# Substitutions in a nanobody directed at a Streptomyces DUF190 protein

The target was a DUF190 domain-containing protein from Streptomyces, or possibly one domain of it: MSWTTVPALRLTVLVADTDRRHHHPLCSEIVRRAHAAGLAGASVFHGVEGFGAGRTVHTTRLVSMADDLPVMVVVVDSAERIHAFLPQLEELDVEGPVTLEPVQEVRFTASGGTTP

The starting binder was a nanobody (VHH) of 126 residues: QVQLQESGGGLVQAGGSLRLSCAASGNIFNVVLMGWYRQAPGKERELVASIFLGTTLTYADSVKGRFTISRDNAKNTVYLQMNSLKPEDTAVYYCAALKVKLLITPLTFRGLKYYWGQGTQVTVSS

Predicted starting complex, target first:
């Protein structure tokens, strides 16, 4: 068993769970467009507590404060595919933070292969 | 506001070369990415090549080894050198610039806005 690394880019987008586009949650629309664009995957992580520019802390621990919870959408793919996808975030009017982070993706190979 | 002016398109035989230029002007503060997209008739616009933060170059698989993107910072101009052209490279080529409203770190930003040039036709005949 051996392994190698391949350069990739991690895209992270923060939105609110109440953000909507075309009758769908904004996070779901980002996933749908990422799938249609052929990206390797997209994962949605629903926050249970957080705050943004409004300074009000939102939390599932209080029913009246359980709206506008933070949602994080994460995509890891080649820089080519991530950069090609960014215009769709503009089209969806994404206003939350967007993070692009270079990463190394670990890939495992069967024994006997030789890779530089 | 960012304005982009493309030049260098035209008709070329398969195997030939062209060099596209894109000059950026206006309020270019917080432009984090410049690059080239192309759109063939009946197809969606696709990324060809880009420069992110002046240092990270990205190419579509279909053009790797044939196309080279570069930037002249003094002129705020990006170039696309296109070698070994094929008929499938025929498209309208658009210069693009990604400006952000707030650059928190080089890797984190808010308020994405794309600016597009008018496009320049590249036609590769067989």
């Amino acid at each position: 068993m051996s392994w190698t690394t391949v350069p990739a880019l991690r895209l992270t987008v923060l939105v609110a769970d109440t953000d909507r586009r075309h009758h769908h949650p904004l996070c779901s629309e980002i996933v749908r467009r990422a799938h249609a664009a052929g990206l390797a995957g997209a994962s949605v992580f629903h926050g249970v507590e957080g705050f943004g520019a409004g300074r009000t802390v939102h939390t599932t621990r209080l029913v009246s404060m359980a709206d506008d919870l933070p949602v994080m959408v994460v995509v890891v793919d080649s820089a080519e595919r991530i950069h090609a996808f960014l215009p769709q975030l503009e089209e969806l009017d994404v206003e939350g933070p967007v993070t692009l982070e270079p990463v190394q993706e670990v890939r495992f190979t069967a024994s006997g292969g030789t890779t530089p | 506001q960012v304005q982009l002016q493309e030049s260098g398109g035209g008709l070329v035989q398969a195997g030939g070369s062209l060099r596209l230029s894109c000059a950026a002007s206006g309020n270019i503060f917080n432009v984090v990415l410049m690059g080239w997209y192309r759109q063939a008739p009946g197809k969606e616009r696709e990324l060809v090549a880009s420069i992110f933060l002046g240092t990270t170059l990205t190419y579509a698989d279909s053009v790797k080894g044939r196309f080279t993107i570069s930037r002249d910072n003094a002129k705020n101009t990006v170039y696309l050198q296109m070698n070994s052209l094929k008929p499938e490279d025929t498209a309208v080529y658009y210069c693009a610039a990604l400006k952000v409203k707030l650059l928190i770190t080089p890797l984190t930003f808010r308020g994405l806005k794309y600016y597009w040039g008018q496009g320049t036709q590249v036609t590769v005949s067989s």

The site comprised a helical stretch of the target from A79 to E90, a loop from V94 to P97, and a strand from V98 to P102. The binder's CDR3 paired with that strand and reached across to the helical stretch, which also met framework, CDR1 and CDR2 residues. Numbering is sequential along each chain and follows no antibody scheme.

All structures and outcomes came from computed predictions of the interface, and no affinity was measured. Each candidate was made from, and compared with, the best design so far, called the incumbent.

## 1. Positions 58 and 107

The first candidate combined T to R at position 58 with L to I at position 107, and was predicted to bind worse. In CDR2, T58 had donated or accepted a hydrogen bond with target H83 and lain against target A79 and E80. Arginine touched A79 and H83 but lost that bond and the E80 contact. In CDR3, I107 kept the backbone pairing with target L100, while its packing shifted from target P102 toward T99 and E101. Neither substitution could be blamed separately.

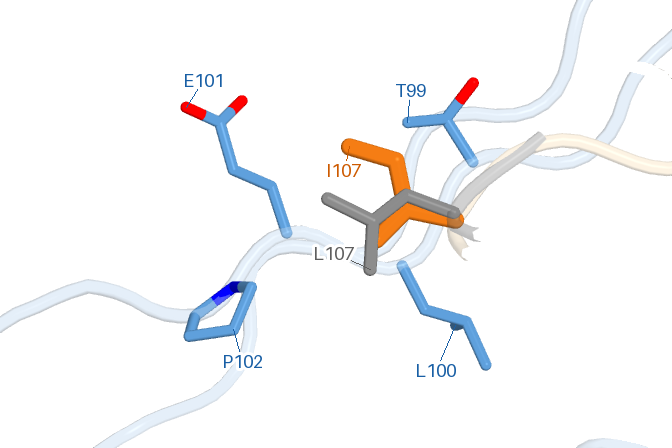
L to I at position 107, with the old side chain in gray, the new one in orange, and target T99, L100, E101 and P102 in blue. These views use one predicted model apiece and draw its polar contacts as dashes; some don't hold up in repeat predictions, and the text doesn't count them.

## 2. Position 110

R to H at position 110, in CDR3, was predicted to be harmful. Like arginine, histidine hydrogen-bonded to the backbone of target E95 and rested on target G96 and P97. Elsewhere, however, binder T108 lost its hydrogen bond to target T99, binder Y114 its backbone bond to target E90, and binder T58 its contact with target A79. The cost may therefore have been indirect.

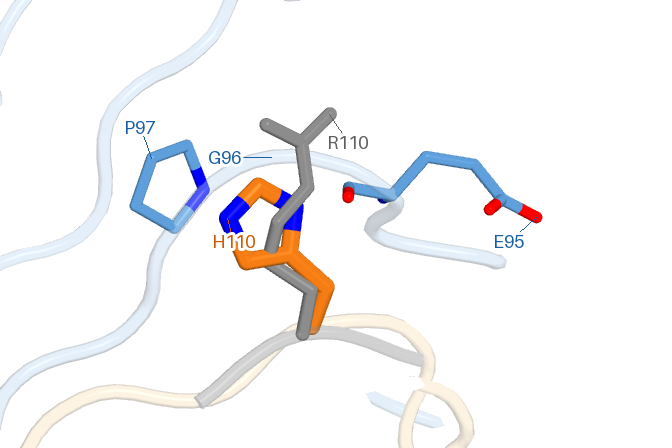
R to H at position 110, beside target E95, G96 and P97.

## 3. Position 114

With Y to F at position 114, the nanobody was predicted to bind better, and this candidate became the incumbent. Both CDR3 rings lay against target L86, P87 and E90, and the backbone hydrogen bond to E90 persisted. Binder A60 gained contact with target E80, while binder T58 lost its bond to target H83. The largely nonpolar patch may suit a ring without a hydroxyl, although the contacts did not establish this.

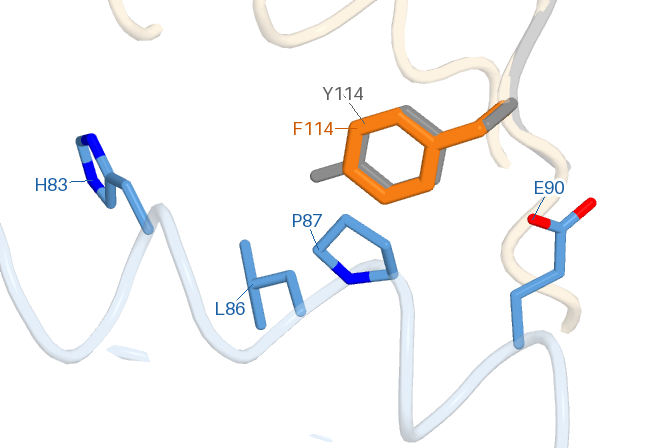
Y to F at position 114, with target H83, L86, P87 and E90.

## 4. Position 109

F to Q at position 109 was predicted to be very harmful. F109, in CDR3, had paired its backbone with target V98 and laid its ring over target V98 and L100. The candidate could not be placed reliably on the target, so its contacts were unknown. A polar amide was plausibly a poor cover for these hydrophobic side chains.

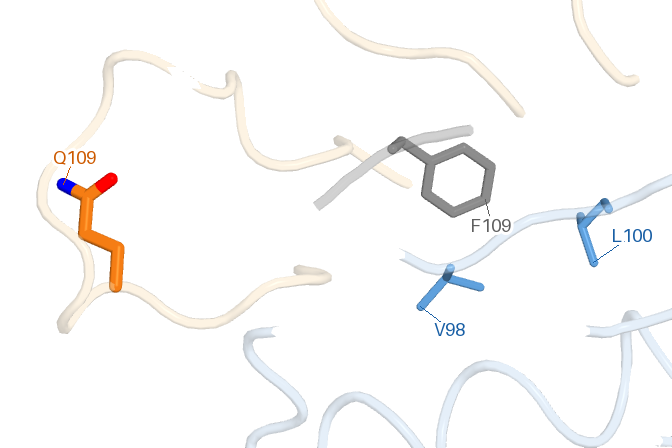
F to Q at position 109, with the variant laid onto the earlier design's pose beside target V98 and L100.

## 5. Position 110

The candidate carrying R to Y at position 110 was predicted to bind worse. Tyrosine preserved the packing against target G96 and P97 but lacked arginine's hydrogen bond to the backbone of target E95. The neighboring binder T108 also stopped bonding to target T99. Covering the target loop was apparently not enough to replace these polar contacts.

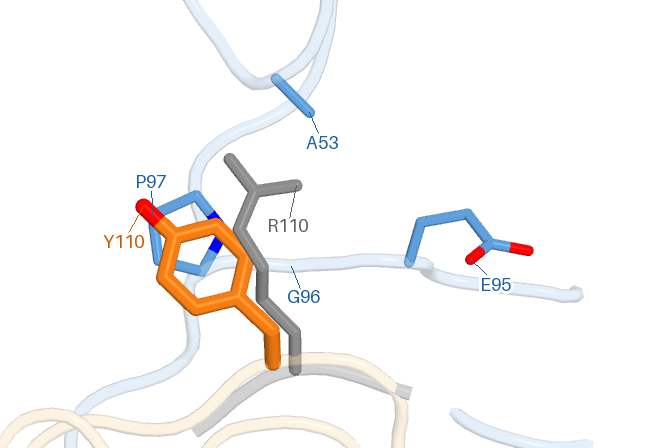
R to Y at position 110, with target A53, E95, G96 and P97.

## 6. Positions 98 and 113

L to F at position 98 and K to Y at position 113, both in CDR3, were together predicted to be very harmful. Binder L98 had only grazed target L86, whereas binder K113 had formed a salt bridge with target E90. No dependable model of the new complex emerged. Loss of the positive charge or crowding by the new rings could have been responsible, but the two substitutions were not separated.

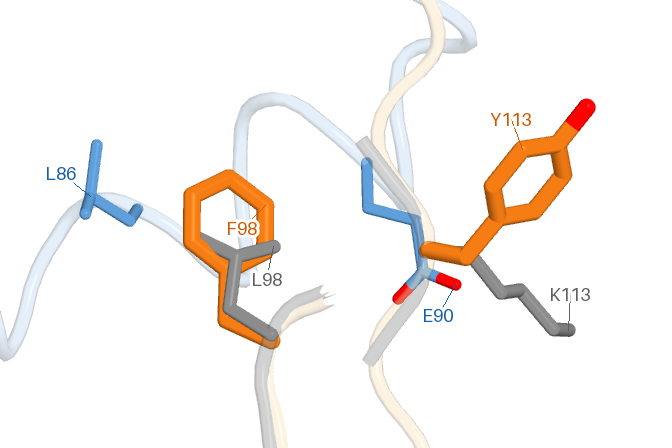
L to F at position 98 and K to Y at position 113, with target L86 and E90.

## 7. Position 109

After F to L at position 109, the nanobody was predicted to bind far worse. Leucine retained the backbone bond to target V98 and contact with target L100, but no longer packed against V98. Its neighbors also suffered: binder L107 left target P102, and binder T108 and R110 lost their hydrogen bonds to target T99 and E95. Hydrophobicity alone seemed insufficient, perhaps because a broad ring helped seat this whole segment.

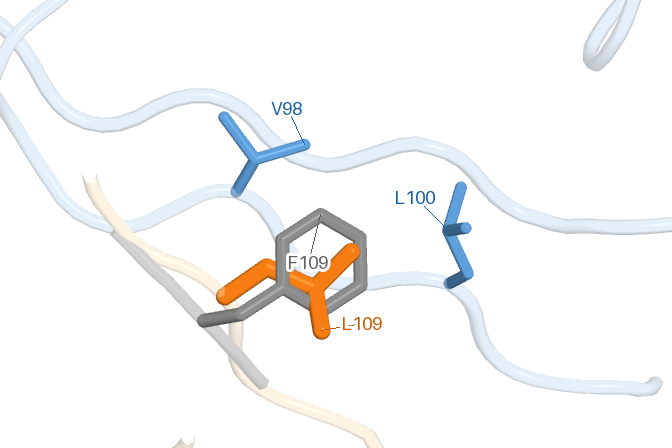
F to L at position 109, beside target V98 and L100.

## 8. Position 108

T to I at position 108 was predicted to be strongly harmful. Threonine's hydrogen bond to target T99 gave way to simple packing, and binder F114 lost its backbone bond to target E90. Isoleucine shares threonine's branching but is larger and has no hydroxyl, which suggested that this CDR3 position needed a small polar partner for T99.

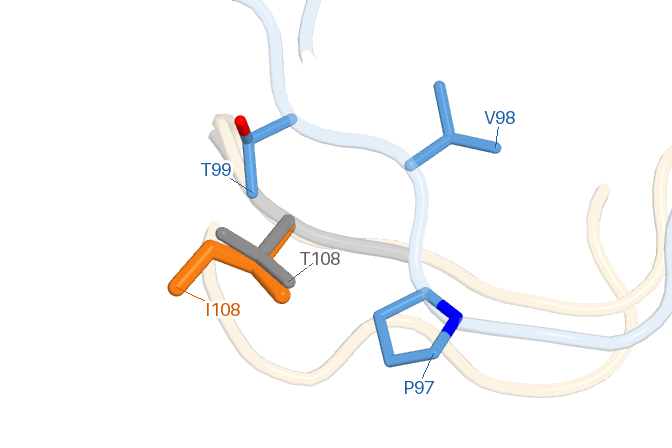
T to I at position 108, with target P97, V98 and T99.

## 9. Positions 59 and 109

Pairing Y to K at position 59 with F to W at position 109 was predicted to be harmless but no improvement, so the incumbent stayed. In CDR2, Y59 had brushed target E80, and lysine made no lasting contact. W109 kept the backbone bond to target V98 and packing against target L100. Binder L47 gained contact with target H83, binder Y37 lost its bond to the H83 backbone, and binder T58 left target A79 and E80.

Tryptophan lost the V98 packing just as leucine had, so that loss alone was unlikely to explain leucine's result. An aromatic ring may have mattered more, although compensation from position 59 could not be excluded.

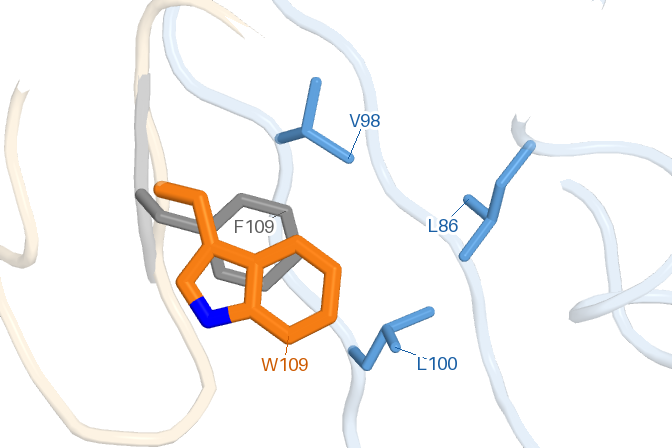
F to W at position 109, with target L86, V98 and L100.

## 10. Position 58

T to V at position 58 was predicted to be helpful and was carried forward. In the incumbent, threonine had touched target A79 and E80 but no longer bonded to target H83. Valine kept those contacts and added packing against H83. Exchanging a hydroxyl for a methyl group probably suited this part of the helix, with little change in shape.

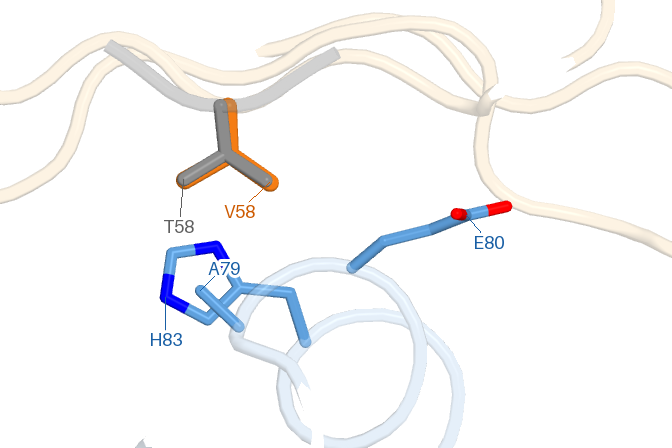
T to V at position 58, beside target A79, E80 and H83.

## 11. Positions 109 and 114

A candidate with F to L at position 109 and F to Y at position 114 was predicted to bind far worse. L109 kept its backbone pairing but packed against neither target V98 nor L100. Y114 still covered target L86, P87 and E90, without the backbone bond to E90. Binder T108 lost its bond to target T99, and binder A60 its contact with target E80. The result agreed with the earlier single substitutions, which had favored phenylalanine at each position.

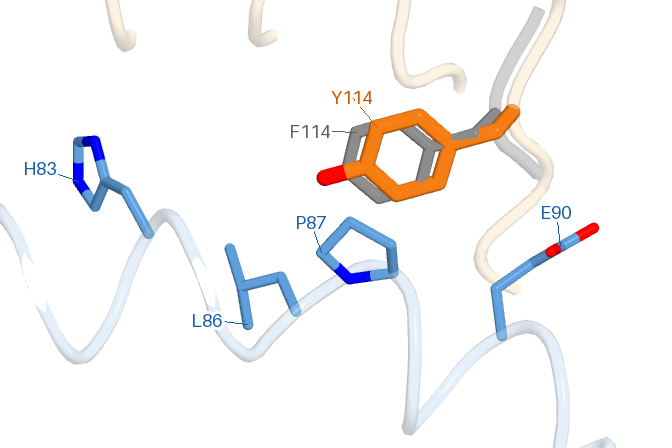
F to Y at position 114, with target H83, L86, P87 and E90.

## 12. Position 110

R to Y at position 110, now made on the incumbent containing V58, was again predicted to be harmful. Tyrosine lay against target G96 and P97, but arginine's bond to the target E95 backbone disappeared, as did the bond between binder T108 and target T99. The repetition supported the inference that arginine helped hold this stretch of CDR3 in place.

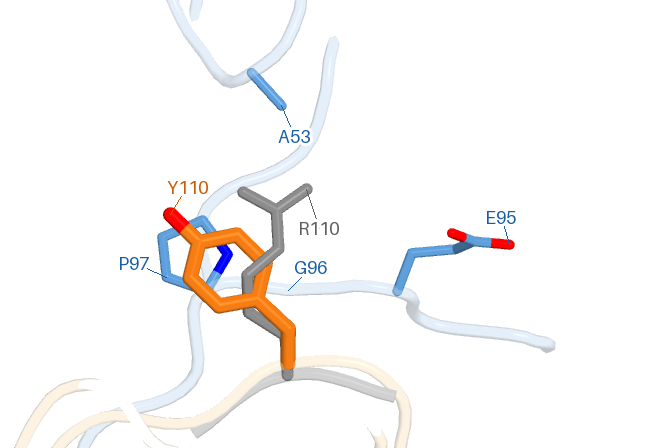
R to Y at position 110, shown among target A53, E95, G96 and P97.

## 13. Positions 29 and 50

F to S at position 29 and S to H at position 50 gave a candidate that was predicted to bind better, and both entered the incumbent. Position 29, in CDR1, had no persistent target contact before or after. In CDR2, serine had hydrogen-bonded to target H83, and histidine both bonded to it and packed against it. Binder L112 gained contact with target E90, while binder L33 and Y37 lost their respective packing and backbone bond with H83. A closer fit around H83 was a plausible explanation, but neither substitution was tested alone.

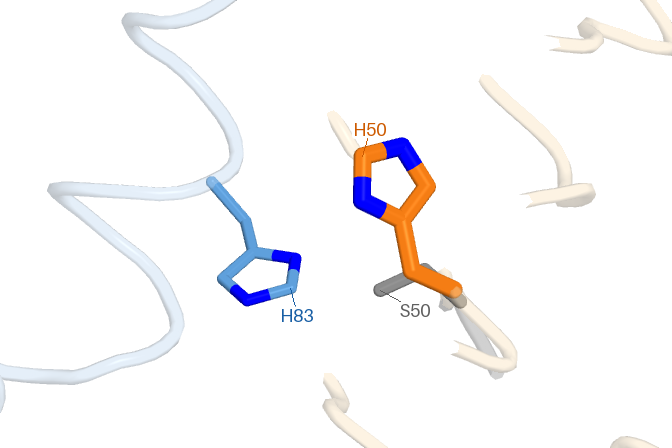
S to H at position 50, beside target H83.

## 14. Position 112

L to Q at position 112 was predicted to be harmful. This CDR3 leucine had touched target E90 and V98, bridging helix and strand. Glutamine touched target L89 and E90 instead. The polar side chain probably gave up useful hydrophobic contact with the strand.

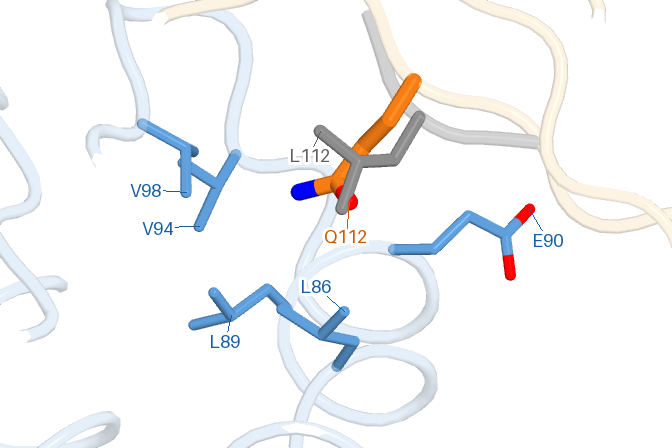
L to Q at position 112, with target L86, L89, E90, V94 and V98.

## 15. Position 98

With L to N at position 98, the nanobody was predicted to bind far worse. Leucine's marginal contact with target L86 vanished, and binder L112 no longer packed against target V98. So little direct contact hardly explained so large an effect. Binder L98 may instead have supported the conformation of CDR3.

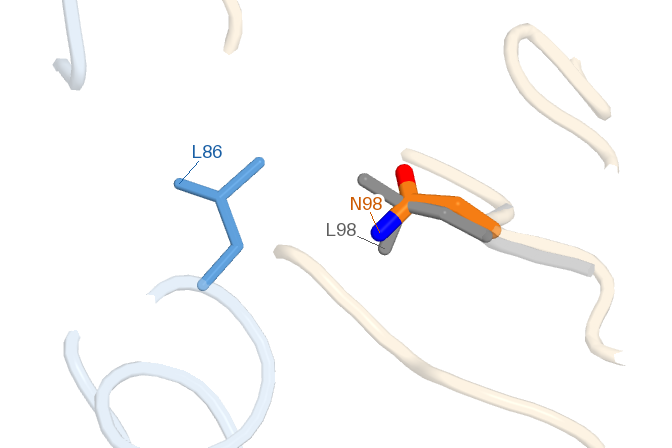
L to N at position 98, near target L86.

## The final design and the target's preferences

Candidate 13 was the best design overall: QVQLQESGGGLVQAGGSLRLSCAASGNISNVVLMGWYRQAPGKERELVAHIFLGTTLVYADSVKGRFTISRDNAKNTVYLQMNSLKPEDTAVYYCAALKVKLLITPLTFRGLKFYWGQGTQVTVSS

It carried F to S at position 29, S to H at position 50, T to V at position 58 and Y to F at position 114. It was predicted to bind far better than the starting nanobody, and its interface was modelled with confidence.

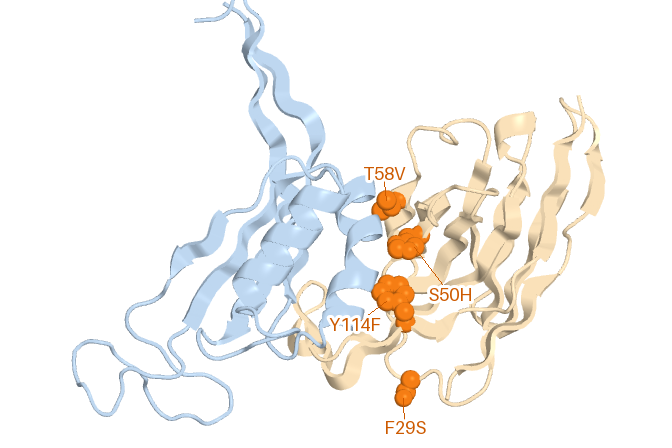
The whole final complex, with the target in pale blue, the binder in pale orange, and the side chains that differ from the start as orange spheres.

Along the target strand, the predictions favored backbone pairing through binder positions 107 and 109, a threonine at 108 bonded to target T99, and an aromatic ring at 109. Arginine was preferred at binder position 110 beside the target loop, and leucine at binder positions 112 and 98. Against the helical stretch, they favored phenylalanine at 114 and valine at 58. The best design also placed binder H50 against target H83 and kept binder K113 opposite target E90, although neither contribution was isolated.

The predictions argued against glutamine or leucine at binder position 109, polar amides at 98 and 112, and histidine or tyrosine at 110. They also disfavored every candidate that lost the hydrogen bond between binder T108 and target T99, whether directly or through a nearby substitution.